# Editing an antibody against a GreA/GreB C-terminal domain protein

The starting design was an antibody Fv directed at a GreA/GreB C-terminal domain-containing protein from Cupriavidus, annotated as a transcription elongation factor.

Target: MRNTVFLTAAEAARLRELAVSTRTAPELRRSLHAVLDRAEIRPAQALPAAVVRLHAPFLCIEVRHREHFHWRIVYPEQADFGRGWLSVLSPAGVALLGTPVGCPVRLPVEGDGQALELLVEEVLPG

Starting design: VH: EVQLVESGGGLVQPGGSLRLSCAASGFSVGSYAIHWVRQAPGKGLEWVAGIHLLFDATYYADSVKGRFTISADTSKNTAYLQMNSLRAEDTAVYYCARDPSLPRDGDAYWGQGTLVTVSS VL: DIQMTQSPSSLSASVGDRVTITCRASQDIRKRLAWYQQKPGKAPKLLISWASNLASGVPSRFSGSGSGTDFTLTISSLQPEDFATYYCQQSRSYPWTFGQGTKVEIK

The predicted pose of the binder on its target:
């Protein structure tokens, strides 16, 4: 089940620009197009508060060891994993964008073997 | 079973280049952090570089920044270390290692190492 | 950068002895510390993760403790196969750094 991704018009335009860029890897380009196909455009003040959105900090918990992560999803030029700022082009960024509070995320999303099992606990005001 | 096999070591002149490979089996290089750690003859362990494809993140020790590039190819399930502008102090056994997916997991794996000798 | 300092640099002990190795971080690393064992000509082997978690397949005579800046690896009853060099390593921040190592020799 794929979640609705809530974006402002400016954000959607920027993601479309990234999705057509030749510097974006083909598999990430496909994933980003799939994300954009799920997009719902809203004014900034009408974005749902309890869904992972661009630039909004959020808390996750890893379910096996109950380790907490404080992250936000950003454009690639802003990325800094040490600060918890995840590129929207990264597999983690693509998978987390649009996830509602209370919903799990598996990283990697597909594949065999051990996966990171995350639960989105809270989305914080920007 | 998890295995890591390094290759590409050898003798090279100062200023030269070399590419090391770390072929992984039993897991995907796209799912775990992969690191290069080196050990000069008779010396301790020195972390060199790391890559975590899930987060599109790469990191380098200051001593190699600008000269070495870490990368990975999920279709070949292999990580690489491109080493340019090599110096005598880069002489070492180079290990690749897989870190646990979480800090509390006790599942770190290392390859057997590949020797790089930088000498005239 | 976070510096890791091990003590002692080397030690000699008899089979059956209790051996204690310490590791001090220059900054708070919480529990993000690992202990490795390395025998001559071999790759390092993980013994302890998260300061105190015993890695799979590692004998229970090995234990780790500490948090913050001061950490200890203990071998409760030294065995002949424990003759090796031991390293601590922090994973709190990049660059990841190792202690200089502690060589354990059997008398």
């Amino acid at each position: 089940m794929r979640n609705t991704v809530f974006l402002t018009a400016a954000e959607a335009a920027r993601l479309r620009e990234l999705a057509v860029s030749t510097r974006t890897a083909p598999e990430l380009r496909r994933s980003l197009h799939a994300v954009l196909d799920r997009a719902e455009i809203r004014p900034a003040q009408a974005l749902p508060a309890a869904v992972v959105r661009l630039h909004a900090p959020f808390l996750c918990i890893e379910v096996r060891h109950r380790e907490h992560f404080h992250w936000r999803i950003v454009y690639p030029e802003q990325a800094d994993f040490g600060r918890g700022w995840l590129s929207v082009l990264s597999p983690a960024g693509v998978a987390l964008l649009g996830t509602p509070v209370g919903c799990p995320v598996r990283l990697p999303v597909e594949g065999d073997g051990q996966a990171l099992e995350l639960l989105v606990e809270e989305v914080l005001p920007g | 079973e998890v295995q890591l096999v390094e290759s590409g070591g050898g003798l090279v002149q100062p200023g030269g280049s070399l590419r090391l490979s770390c072929a992984a089996s039993g897991f995907s290089v796209g799912s775990y952090a992969i690191h290069w750690v080196r050990q000069a003859p008779g010396k301790g362990l020195e972390w060199v570089a790391g890559i975590h494809l899930l987060f599109d993140a790469t990191y380098y020790a200051d001593s190699v920044k600008g000269r070495f590039t870490i990368s990975a190819d999920t279709s070949k399930n292999t990580a690489y270390l491109q080493m340019n502008s090599l110096r005598a102090e880069d002489t070492a056994v180079y290990y690749c290692a897989r870190d646990p997916s979480l800090p509390r997991d006790g599942d770190a794996y290392w390859g057997q190492g590949t020797l790089v000798t930088v000498s005239s | 950068d976070i510096q890791m300092t091990q003590s002692p640099s080397s030690l000699s002990a008899s089979v059956g002895d209790r051996v204690t190795i310490t590791c001090r971080a220059s900054q708070d690393i919480r529990k993000r510390l690992a202990w490795y064992q390395q025998k001559p000509g071999k790759a390092p082997k993980l013994l302890i993760s998260w300061a105190s978690n015993l890695a799979s397949g590692v004998p229970s005579r090995f234990s780790g403790s500490g948090s913050g800046t001061d950490f200890t690896l203990t071998i409760s009853s030294l065995q002949p196969e424990d003759f090796a060099t031991y390293y601590c390593q922090q994973s709190r921040s990049y660059p990841w750094t190792f202690g200089q190592g502690t060589k354990v020799e059997i008398k």

All structures and changes in binding described here were computed, and none was measured. Numbering runs sequentially along each chain; antibody residues are labelled heavy or light, and the rest belong to the target.

CDR-H2 supplied most of the initial contacts. Heavy L54 made a backbone-to-backbone hydrogen bond with A92 and rested against L107 and P108, while heavy F55 lay against W71, F81, L86 and A92. Heavy A57 and heavy Y59 also met F81, and light R32 formed a salt bridge with E67. Each round edited the incumbent, the best design so far.

## CDR-H2 and CDR-H3

Round 1 tried heavy L54I + L102S. The first leucine sat against L107 and P108, and the second, in CDR-H3, touched L116. With both edits, predicted affinity fell sharply. The complex could not be modelled with confidence. Branching near the backbone may have crowded position 54, or serine may have given up useful hydrophobic contact.

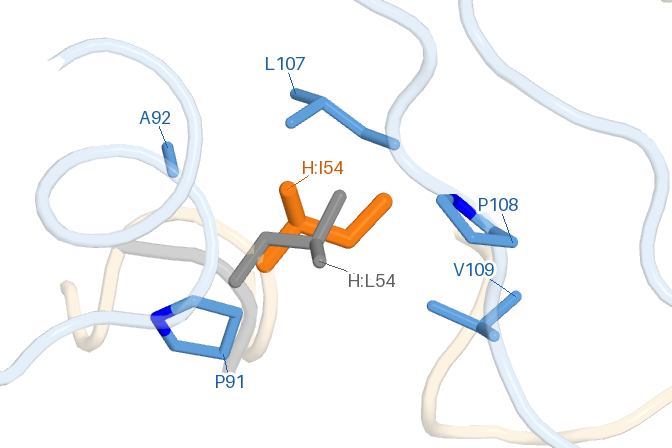
Heavy L54I near target A92, L107 and P108, with the old side chain gray, the new one orange and target residues blue. Throughout, dashed lines are the polar contacts of just the one model drawn; only those that persist from model to model count as bonds in the text.

Round 2 made heavy R104K, at a CDR-H3 arginine that only grazed H65. Relative to the incumbent, it was predicted to bind worse. No reliable pose emerged, and since lysine keeps the charge, that faint contact explained little.

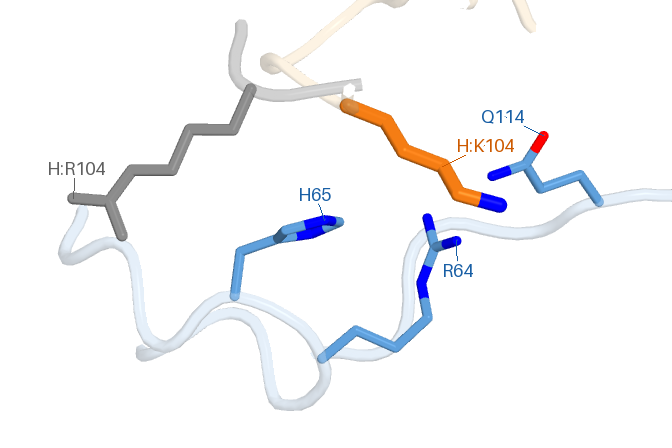
Heavy R104K laid onto the earlier design's pose, near target R64, H65 and Q114.

Round 3 combined heavy L54R + P103L, replacing the leucine beside L107 and P108 and a CDR-H3 proline with no steady contact. The prediction was a large loss for binding. Placement was again uncertain. A charge would plausibly suit that nonpolar patch poorly, although neither edit was tested alone.

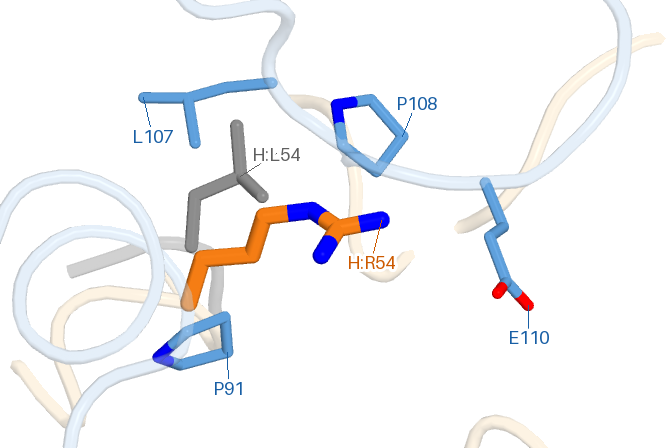
Heavy L54R laid onto the earlier design's pose, near target L107, P108 and E110.

Round 4 tried heavy P103I at the same non-contacting proline. Introducing it raised predicted affinity, and the variant became the incumbent. The isoleucine packed against E62 and L116, and its backbone hydrogen-bonded to H65; light R32 and light W50 also settled against E67. Isoleucine reaches farther than proline and frees a backbone NH, either of which could have helped.

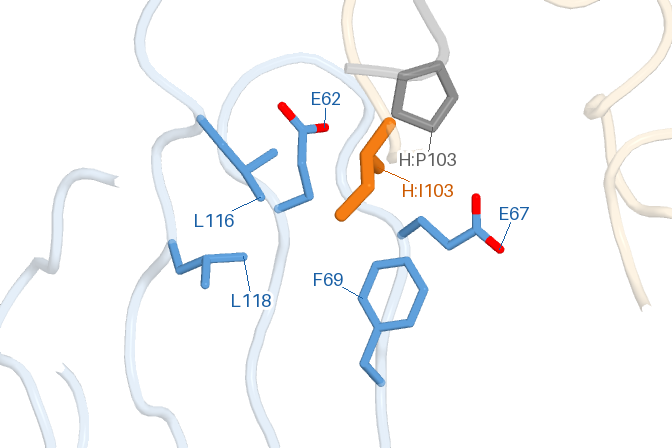
Heavy P103I, with the old binder laid onto the new pose, near target E62, F69 and L116.

Round 5 made heavy L53P in CDR-H2, where the leucine just brushed P91. With proline there, affinity was expected to fall. The slight contact remained, so the cost may have come from constraining the backbone next to heavy L54 and F55.

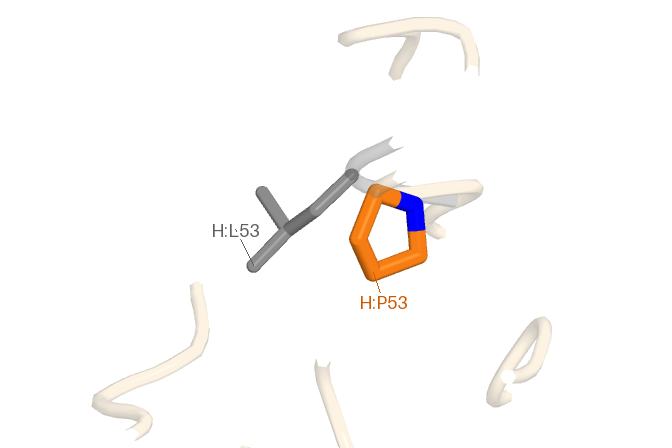
Heavy L53P, with no target residue near enough to draw.

## The light chain and CDR-H3

Round 6 paired light R32K + W96L. The CDR-L1 arginine lay against E67 and formed a salt bridge with it; the CDR-L3 tryptophan had no steady contact. The pair was predicted to bind better than the incumbent and replaced it. Lysine kept both interactions, the leucine made none, and light R30 added a second bridge to E67. Heavy I103 shifted from L116 toward H65 and E67. The extra charge pairing may explain the gain, but neither edit could be credited alone.

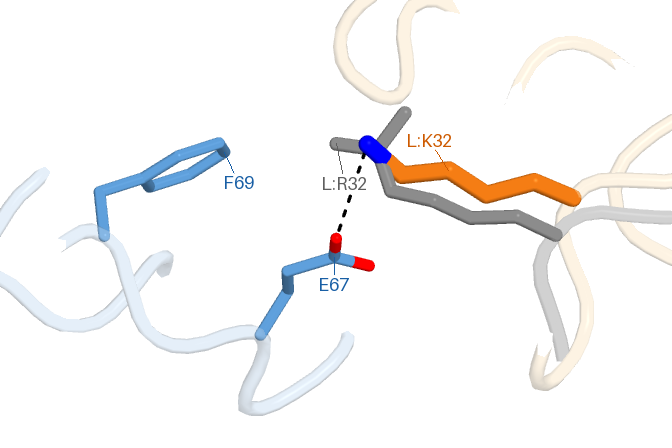
Light R32K beside target E67 and F69.

Round 7 tried heavy Y32S + R104K. The CDR-H1 tyrosine hydrogen-bonded to the backbone of Q114, while the arginine now lacked any steady contact. This was a large computed loss for binding. There was no dependable pose. Serine was probably too short to keep the bond, though the lysine edit had also fared badly by itself.

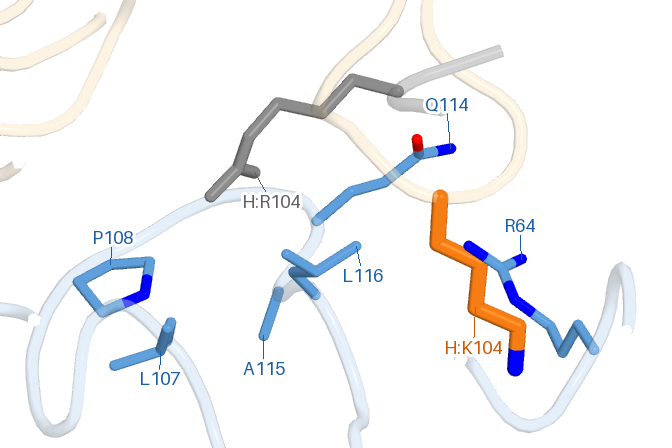
Heavy R104K laid onto the earlier design's pose, near target R64, Q114 and L116.

Round 8 joined heavy I103L + light N53Y. The isoleucine touched E62, H65, E67 and F69, and the CDR-L2 asparagine skimmed H65. Introducing the pair lowered predicted affinity. Leucine kept F69 and reached L116 but lost the other three, and the tyrosine found no steady partner. Side-chain shape at heavy 103 therefore seemed to matter, though the tyrosine may have contributed.

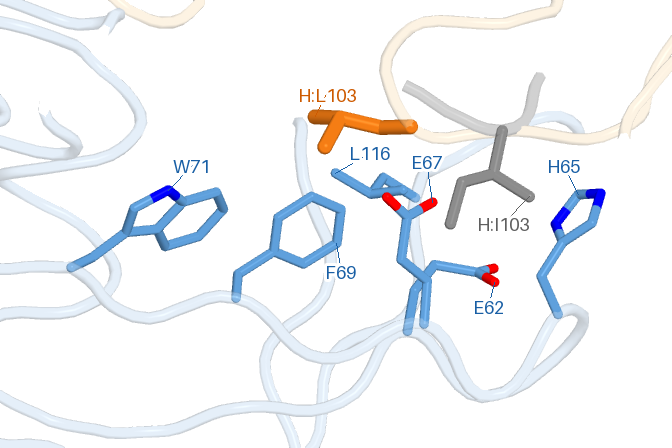
Heavy I103L among target E62, H65, E67, F69 and L116.

Round 9 tested heavy R104P + light N53G, replacing an arginine with no steady contact and the asparagine skimming H65. With these, modelled affinity held roughly steady, and the incumbent stayed. Neither new residue engaged the target, suggesting that little had depended on either side chain.

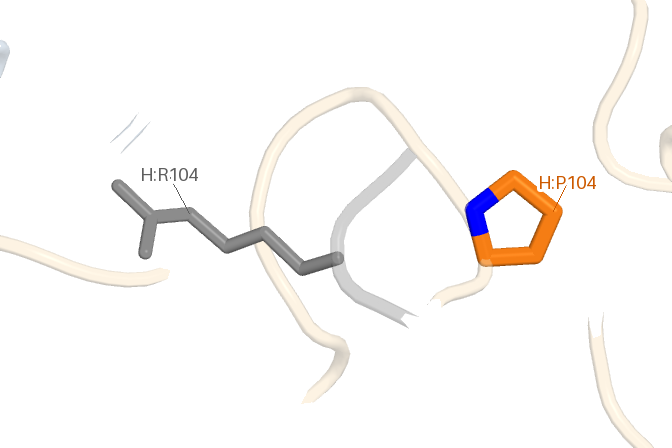
Heavy R104P, with the old binder laid onto the new pose and no target residue within drawing range.

## The heavy loops around F81 and L116

Round 10 combined heavy A57S + I103P. The alanine rested on F81, and the isoleucine on E62, H65, E67 and F69. Relative to the incumbent, predicted binding was worse. Serine still met F81, but proline touched only L116, and heavy L102 lost F81. Undoing the round 4 edit was the likelier cause.

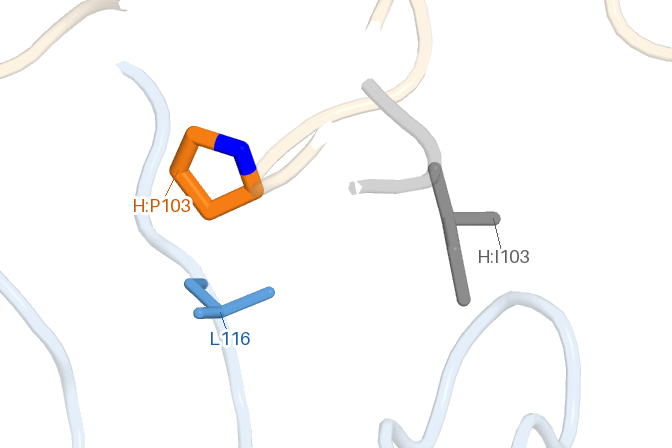
Heavy I103P, with the old binder laid onto the new pose, beside target L116.

Round 11 made heavy R104N, where the arginine still had no lasting partner. In the prediction this was a non-event for binding, and it was not kept. Asparagine made no steady contact either. Heavy L102 lost F69 and F81, heavy I103 lost E62 and heavy S31 gained P108, with no apparent net effect.

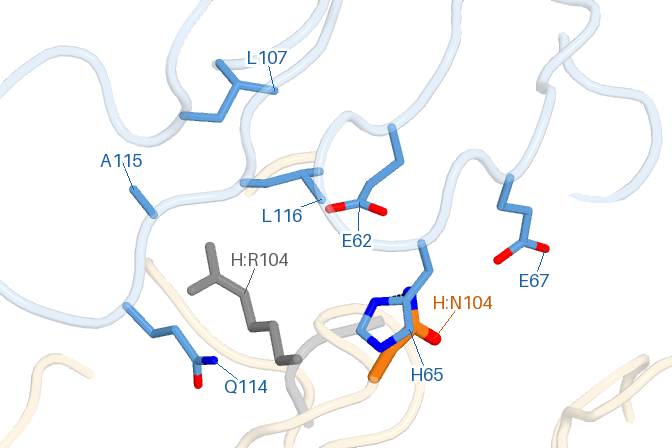
Heavy R104N near target H65, Q114 and L116.

Round 12 tried heavy D99E + S101G, at two CDR-H3 positions without steady target contact. Introducing them raised computed affinity, giving a new incumbent. Neither new residue engaged the target, but heavy I103 traded E62 and H65 for W71 and F81, heavy L102 left F69, and heavy Y59 gained a hydrogen bond to D80. The pair probably reshaped the loop, letting isoleucine reach aromatic surfaces that suit its nonpolar side chain.

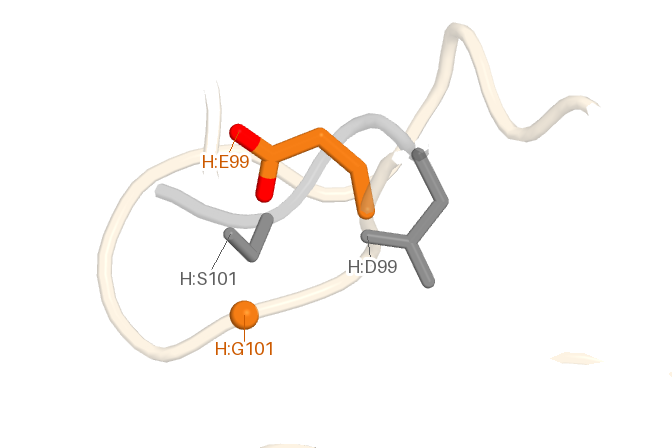
Heavy D99E + S101G, with no target residue close enough to show.

Round 13 made heavy R104G. By now the arginine hydrogen-bonded to the backbone of Q114 and lay against L116. With glycine, affinity was predicted to fall. Both contacts vanished, heavy I103 slid back toward E62 and H65, and heavy Y59 lost its bonds to D80, F81 and G82. Replaceable by asparagine earlier, the arginine apparently helped hold this newer arrangement.

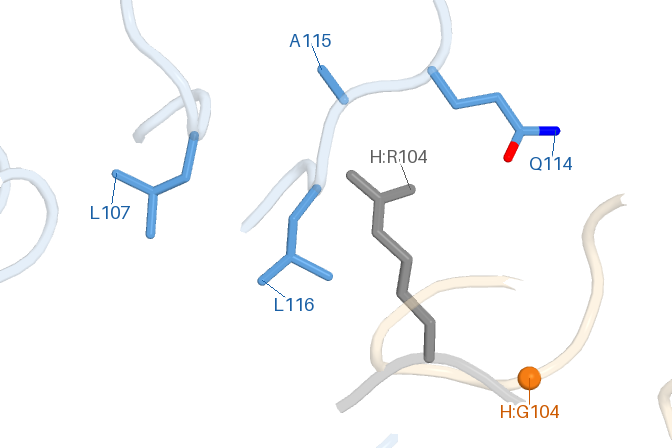
Heavy R104G near target Q114, A115 and L116.

Round 14 paired heavy S31T + L53A. The CDR-H1 serine touched P108, and the leucine brushed P91. The variant was predicted to bind far worse than the incumbent. Both contacts persisted, and heavy Y59 lost its bond to D80, which hardly explained so large a drop. Together with round 5, this hinted that heavy L53 supports its loop, though the threonine could share responsibility.

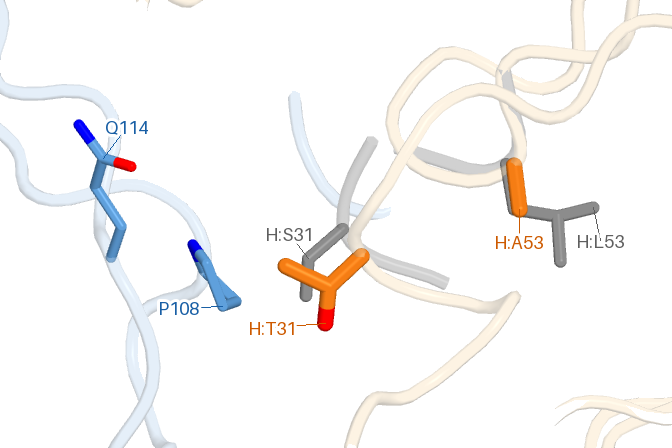
Heavy S31T + L53A, with target P108 and Q114.

## The whole interface

The best design came from round 12 and carried heavy D99E + S101G + P103I and light R32K + W96L. It was predicted to bind far better than the start, with a confidently modelled interface.

Final design: VH: EVQLVESGGGLVQPGGSLRLSCAASGFSVGSYAIHWVRQAPGKGLEWVAGIHLLFDATYYADSVKGRFTISADTSKNTAYLQMNSLRAEDTAVYYCAREPGLIRDGDAYWGQGTLVTVSS VL: DIQMTQSPSSLSASVGDRVTITCRASQDIRKKLAWYQQKPGKAPKLLISWASNLASGVPSRFSGSGSGTDFTLTISSLQPEDFATYYCQQSRSYPLTFGQGTKVEIK

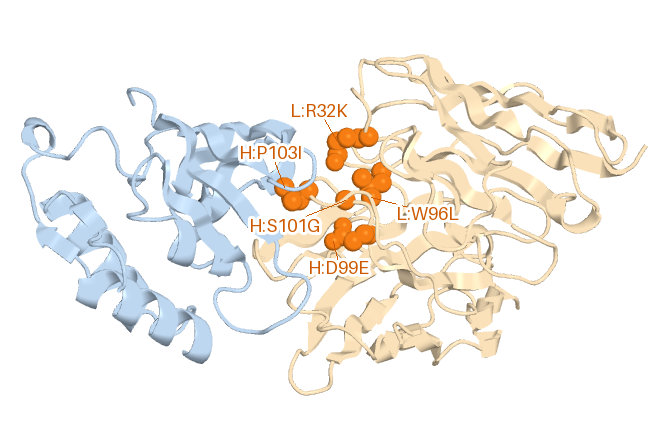
The final complex, target pale blue and binder pale orange, with side chains that differ from the start as orange spheres.

The predictions favored nonpolar side chains on the target's hydrophobic surfaces: leucine at heavy 54 against L107 and P108, phenylalanine at heavy 55 against W71, F81, L86 and A92, leucine at heavy 102 on F81, and isoleucine at heavy 103 against F69, W71, F81 and L116. Around these, they favored positive charges at light 30 and 32 for E67, tyrosine at heavy 59 for D80 and the F81 and G82 backbone, and arginine at heavy 104 reaching Q114 and L116.

They disfavored proline at heavy 53 or 103, and lysine or glycine at heavy 104. Replacing heavy L54, shortening heavy Y32 or L53, and putting leucine at heavy 103 also looked risky, though each was seen only alongside another edit.